# Fitting a helical minibinder to a MerR-type domain

A surface that mixes charged and nonpolar side chains poses a double problem: a binder must cover the nonpolar patches without stripping water from charges it cannot pair. Here the target, an HTH merR-type domain-containing protein, presents leucines and a phenylalanine among glutamates and arginines. All structures and effects below come from computed predictions rather than measurements.

Target sequence: MSRPSSHPDRPTLIPGPLAAQEAGVAPATIRKWVQLGRLRPAGRAGRAQLFRLEDVFAAERAARGAHRGPRRADG

Starting binder, 79 residues: SIDELVAFAASLPDDEFDSYARALKAYVEDLKRELREEPLSGEERREVQRSADRYAEKLRRVQKEERRRQRRRARRAAQ

The predicted pose of the binder on its target:
């Protein structure tokens, strides 16, 4: 067990509507990211999916990166 | 809204609040780095700049709450 820390920090989990506000996107965009596998739920509160704040930020970054192309911009 | 996001953060226990503030600060730094180092198109640059401005404003408000928490903890520890 490489990092057996007991529970030093709990990640912040936020529901979908708040995740959309955090990322500055429409709520439908959060659903699209989940459908595309760009964002995975990290928990649940009743019927509401919860997401890690860091995962929401990573999904936003990945969405921007998807439009940039890999190395050479031919266009 | 920013008001709703700040209210959410203010409702968190200290551990979760600290994680929230840390993640937000790291993302603001990441966006600023992107603006300086990545070859962004005009539209991409504007989008990243808008994001950086919005998150920096939120970060200021969250750090104000962080200071309030630190003062309250120091006062309780002194009692």
């Amino acid at each position: 067990m490489s990092r057996p820390s007991s529970h030093p920090d709990r990640p912040t989990l936020i529901p979908g509507p708040l995740a959309a506000q955090e990322a500055g996107v429409a709520p439908a965009t959060i659903r699209k990211w989940v459908q595309l596998g760009r964002l995975r739920p990290a928990g649940r509160a009743g019927r509401a999916q919860l997401f890690r704040l860091e995962d929401v930020f990573a999904a936003e970054r990945a969405a921007r990166g998807a439009h940039r192309g890999p190395r050479r911009a031919d266009g | 809204s920013i008001d709703e996001l700040v209210a959410f953060a203010a409702s968190l226990p200290d551990d979760e609040f600290d994680s929230y503030a840390r993640a937000l600060k790291a993302y603001v730094e990441d966006l600023k780095r992107e603006l300086r180092e990545e070859p962004l198109s005009g539209e991409e640059r504007r989008e990243v700049q808008r994001s950086a401005d919005r998150y920096a404003e939120k970060l200021r408000r969250v750090q104000k709450e962080e200071r309030r928490r630190q003062r309250r903890r120091a006062r309780r520890a002194a009692q």

The binder's first helix lies against target Ile14, Leu18, Gln21 and Glu22. Its second runs from target Arg10 past Phe57 to Arg64, and its third reaches target Glu22, Phe57 and Arg68. Each step makes one binder mutation in the running best, initially the starting design.

## Step 1: Isoleucine in place of Glu34

Binder Glu34, in helix 2, forms a salt bridge with target Arg64. With isoleucine, predicted affinity is far lower, and the mutation is dropped. No reliable bound arrangement emerges, which suggests that the charge pair helps position the helix.

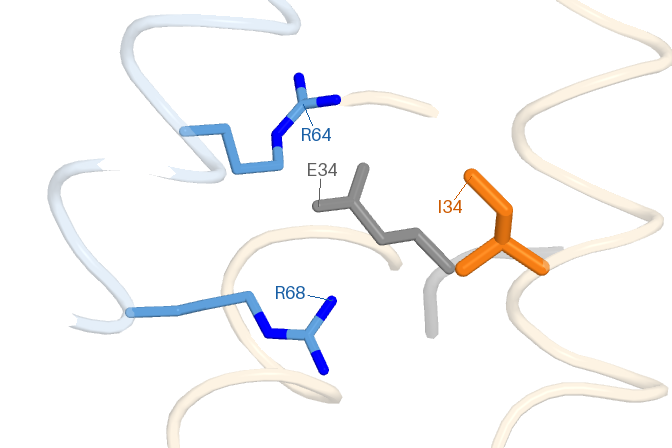
Isoleucine (orange) in place of binder Glu34 (gray), with target Arg64 and Arg68 (blue). Only one of the repeated predictions is pictured each time, with dashes for its possible hydrogen bonds; a bond that most other predictions lack is treated as absent in the text.

## Step 2: Phenylalanine in place of Tyr27

Binder Tyr27, in helix 2, rests against target Phe57 and Glu60 and hydrogen-bonds to Glu60 and Arg64. Phenylalanine decreases predicted affinity sharply, so tyrosine stays. The binder's placement becomes uncertain. Since only the hydroxyl is missing, its hydrogen bonds probably matter.

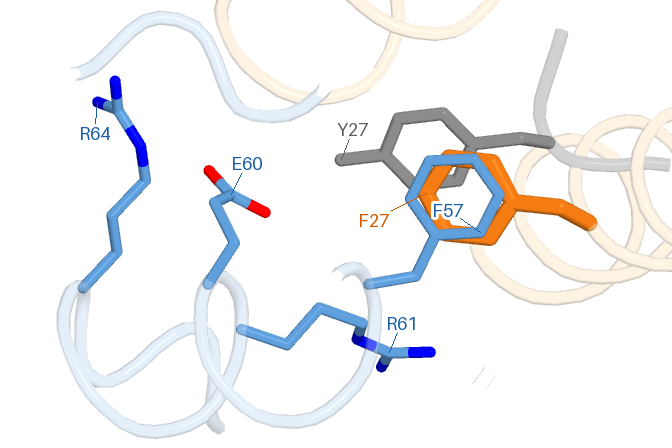
Phenylalanine in place of Tyr27, with target Phe57, Glu60, Arg61 and Arg64.

## Step 3: Tryptophan in place of Asp15

Binder Asp15, early in helix 2, only grazes target Arg10. Predicted affinity is lower with tryptophan, which is set aside. The ring finds no lasting partner, and the contacts leave the decrease unexplained.

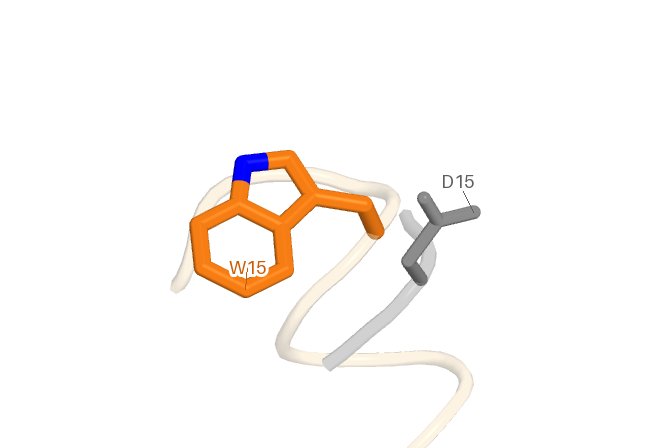
Tryptophan in place of Asp15, with no target residue near enough to draw.

## Step 4: Lysine in place of Tyr55

Binder Tyr55, in helix 3, touches target Glu22 and Phe57 and hydrogen-bonds to the target backbone at Glu22 and Ala23. With lysine, predicted affinity increases greatly, and this design becomes the running best.

Lysine keeps the backbone bond to target Glu22 and the contact with Phe57, and adds a salt bridge to Glu60. Binder Leu24 also settles against target Phe57. Lysine probably suits the site because its hydrocarbon stem can lie along a ring while its positive tip meets acidic neighbours.

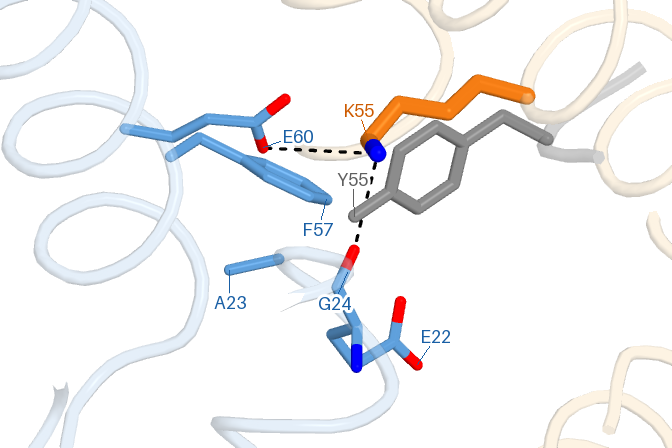
Lysine in place of Tyr55, with target Glu22, Ala23, Phe57 and Glu60.

## Step 5: Serine in place of Tyr20

Binder Tyr20, in helix 2, contacts target Thr12, Glu22 and Leu53, with a hydrogen bond to Glu22 and a backbone one to Thr12. Serine leaves predicted affinity about the same, and the running best stands. Only packing against target Thr12 survives, so the ring appears dispensable.

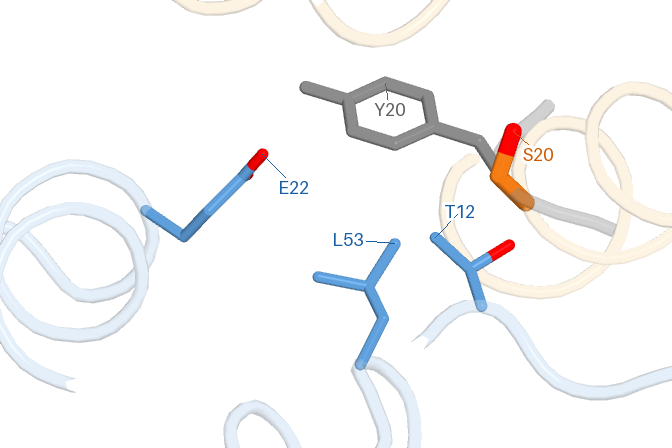
Serine in place of Tyr20, with target Thr12, Glu22 and Leu53.

## Step 6: Arginine in place of Ser19

Binder Ser19, in helix 2, hydrogen-bonds to the backbone of target Arg10 and touches Pro11. Predicted affinity decreases with arginine, so serine remains. Arginine merely brushes this loop and target Glu54. Contacts gained elsewhere apparently cannot replace a small side chain's close fit.

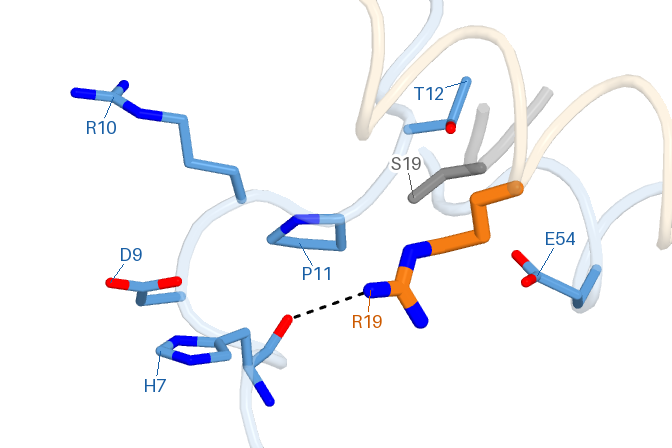
Arginine in place of Ser19, with target Arg10, Pro11, Thr12 and Glu54.

## Step 7: Alanine in place of Ser51

Binder Ser51, in helix 3, hydrogen-bonds to target Glu60. Alanine gives similar predicted affinity and is not adopted. The bond disappears, as does the packing of binder Tyr20 and Leu24 against target Glu22 and Phe57, respectively. These contacts may be minor, or offset by a new salt bridge from binder Glu16 to target Arg10.

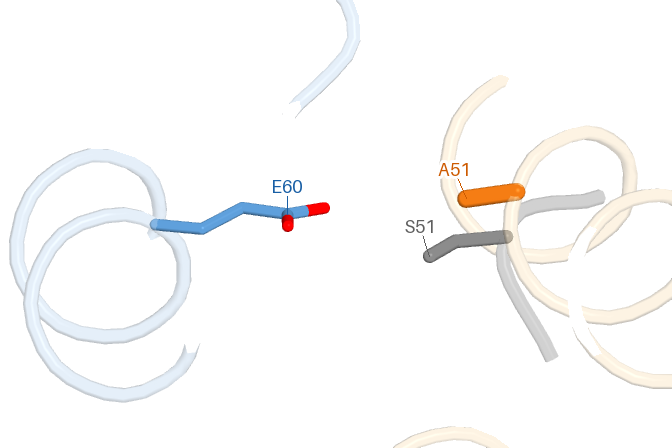
Alanine in place of Ser51, with target Glu60.

## Step 8: Phenylalanine in place of Glu38

Binder Glu38, in the loop after helix 2, has no stable target contact. Predicted affinity hardly moves with phenylalanine, and glutamate stays. The ring is equally unengaged, which likely explains the result.

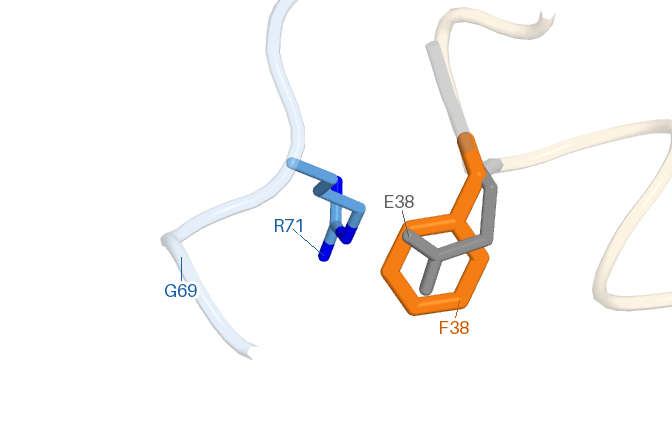
Phenylalanine in place of Glu38, with the old binder overlaid on the new pose, near target Gly69 and Arg71.

## Step 9: Tryptophan in place of Tyr27

Binder Tyr27 still lies against target Phe57 and Glu60 and bonds to Glu60 and Arg64. With tryptophan, predicted affinity is much lower, and tyrosine is retained.

The larger ring keeps the packing but loses the hydrogen bonds. Contacts elsewhere shift just as they did, without net cost, in step 7. Together with the phenylalanine result, this implies that the position needs tyrosine's hydroxyl.

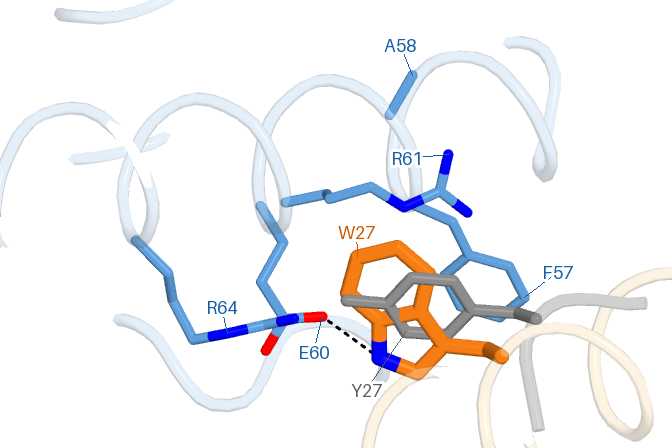
Tryptophan in place of Tyr27, with target Phe57, Glu60, Arg61 and Arg64.

## Step 10: Leucine in place of Tyr20

Binder Tyr20 spans target Thr12, Glu22 and Leu53. Predicted affinity is essentially unchanged with leucine, which is not carried forward. Leucine still meets target Thr12 and Leu53 but releases Glu22, while binder Lys55 switches its salt bridge from target Glu60 to Glu22. As with serine, the position seems tolerant.

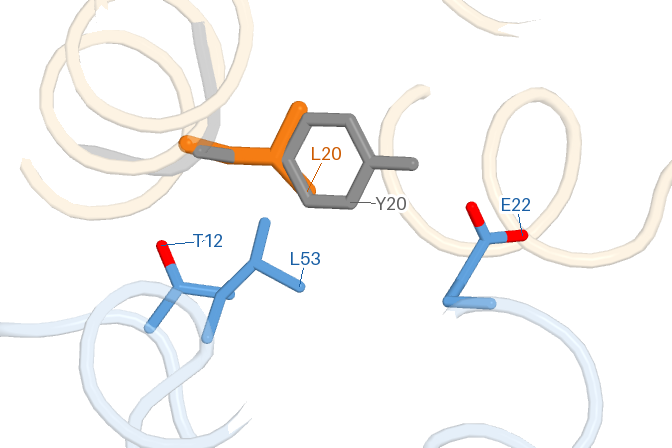
Leucine in place of Tyr20, with target Thr12, Glu22 and Leu53.

## Step 11: Asparagine in place of Asp15

In the running best, binder Asp15 leans on target Arg10. With asparagine, predicted affinity holds about level, and aspartate stays. Asparagine only skims target Asp9 and Arg10, and binder Glu16 loses its packing against that arginine. The charge at position 15 seems to contribute little here.

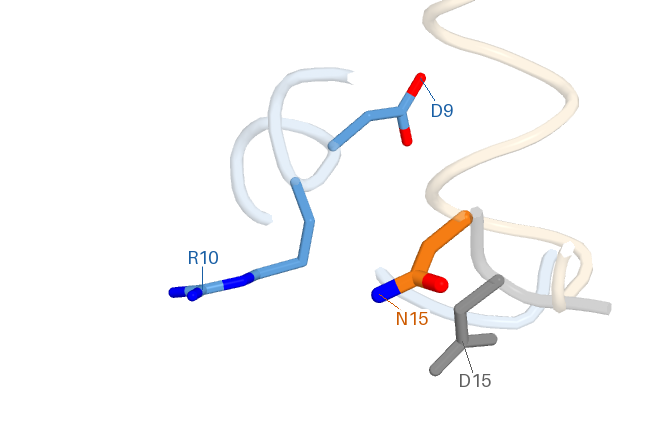
Asparagine in place of Asp15, with target Asp9 and Arg10.

## Step 12: Phenylalanine in place of Glu16

Binder Glu16, in helix 2, lies against target Arg10 and makes a backbone hydrogen bond to Thr12. Phenylalanine lowers predicted affinity and is discarded. Both interactions persist, so the contacts do not reveal why.

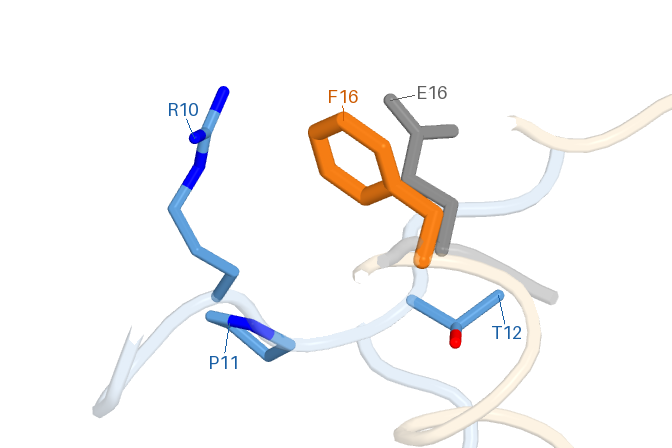
Phenylalanine in place of Glu16, with target Arg10, Pro11 and Thr12.

## Step 13: Isoleucine in place of Glu16

The same binder glutamate, beside target Arg10 and Thr12, now becomes isoleucine. Predicted affinity is higher, and Ile16 joins Lys55 in the running best.

Isoleucine preserves both interactions and adds packing against target Thr12. Binder Asp15 gains contact with target Asp9, while binder Ser1 loses its backbone bond to target Gln21. Because phenylalanine is also nonpolar, the gain probably reflects isoleucine's compact, branched shape more than hydrophobicity alone.

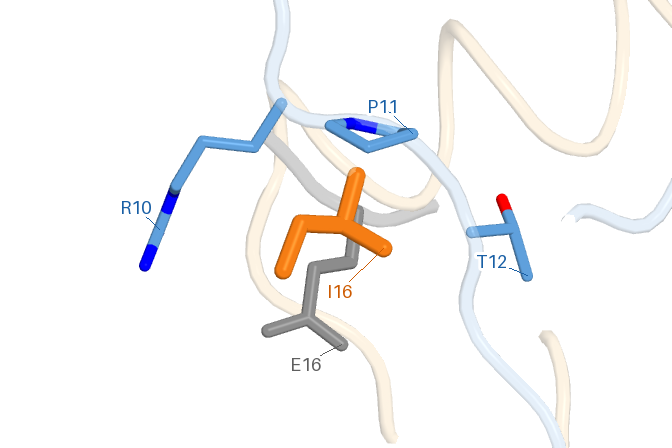
Isoleucine in place of Glu16, with target Arg10, Pro11 and Thr12.

## Step 14: Aspartate in place of Glu38

Binder Glu38 now makes glancing contact with target Arg68. Shortening it to aspartate leaves predicted affinity much as it was, so the running best is kept. A salt bridge to target Arg68 forms, while binder Ser51 loses its bond to target Glu60. A charge pair on a loop may be worth little.

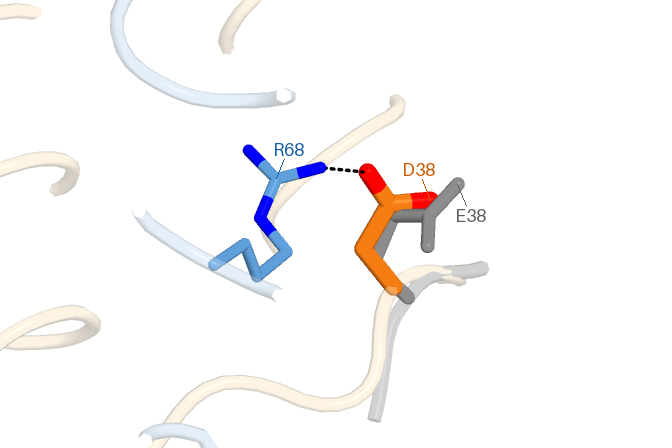
Aspartate in place of Glu38, with target Arg68.

## Step 15: Isoleucine in place of Leu31

Binder Leu31, in helix 2, scarcely reaches target Arg64. Isoleucine brings no appreciable change in predicted affinity, and leucine remains. Its contact is just as marginal. Binder Glu34 and Glu38 gain salt bridges to target Arg61, apparently without net benefit.

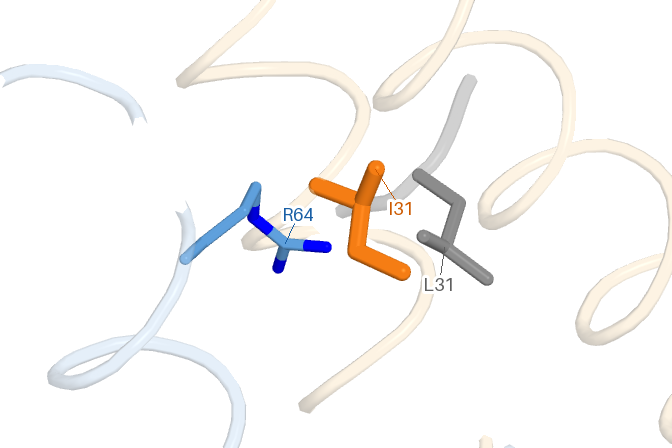
Isoleucine in place of Leu31, with target Arg64.

## Step 16: Phenylalanine in place of Ala23

Binder Ala23, in helix 2, sits against target Leu53 and Glu54. Predicted affinity decreases steeply with phenylalanine, so alanine stays. The ring contacts target Glu54 and Phe57, and binder Asp15 loses its hold on target Asp9 and Arg10. The added bulk probably displaces the helix.

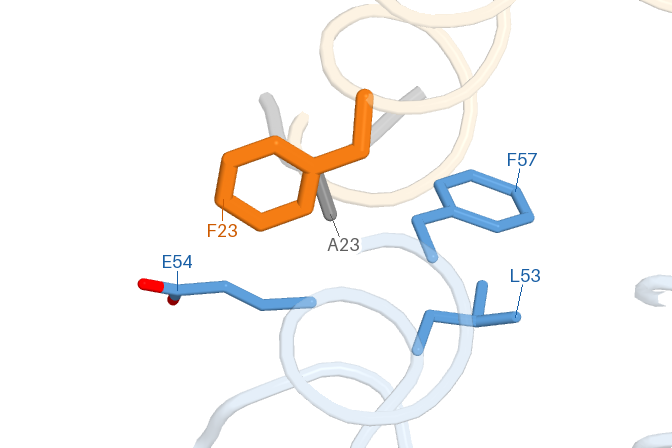
Phenylalanine in place of binder Ala23, with target Leu53, Glu54 and Phe57.

## Step 17: Arginine in place of Leu5

Binder Leu5, in helix 1, covers target Gln21 and Glu22. With arginine, predicted affinity is far lower, and the mutation is rejected. Arginine touches only target Gln21, and binder Phe8 loses contact with target Thr12 and Ile14, suggesting that helix 1 sits less snugly.

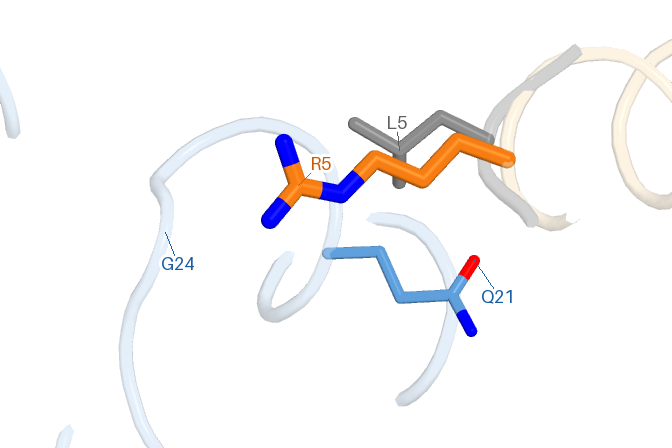
Arginine in place of Leu5, with the old binder overlaid on the new pose, near target Gln21 and Gly24.

## The design with Ile16 and Lys55

The overall best carries lysine in place of Tyr55 and isoleucine in place of Glu16. Its predicted affinity is far higher than the starting design's, and its interface is modelled with confidence.

Final sequence: SIDELVAFAASLPDDIFDSYARALKAYVEDLKRELREEPLSGEERREVQRSADRKAEKLRRVQKEERRRQRRRARRAAQ

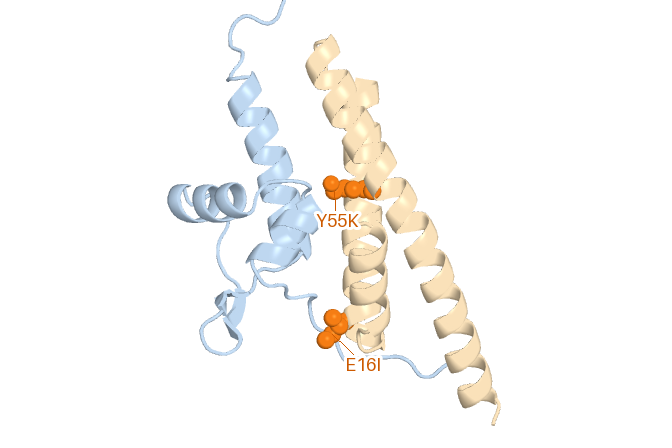
The final complex, with the target pale blue, the binder pale orange, and binder Ile16 and Lys55 as orange spheres.

## What the predictions favor

Helix 2 carries much of the interface. The predictions favor binder Tyr27, whose ring meets target Phe57 and whose hydroxyl bonds to Glu60 and Arg64, supported by an acidic residue at binder position 34. Nearer the start of this helix they favor compact side chains: branched Ile16, hydrogen-bonding Ser19 and small Ala23. On the flanking helices, they favor nonpolar Leu5 and a lysine at position 55 within reach of target Glu22 and Glu60.

Binder positions 20, 31, 38 and 51 tolerate the substitutions tried, and extra salt bridges do not automatically increase predicted affinity. The changes to avoid are removing the Tyr27 hydroxyl or the Glu34 charge, placing large aromatic rings at positions 15, 16 or 23, and putting arginine at positions 5 or 19.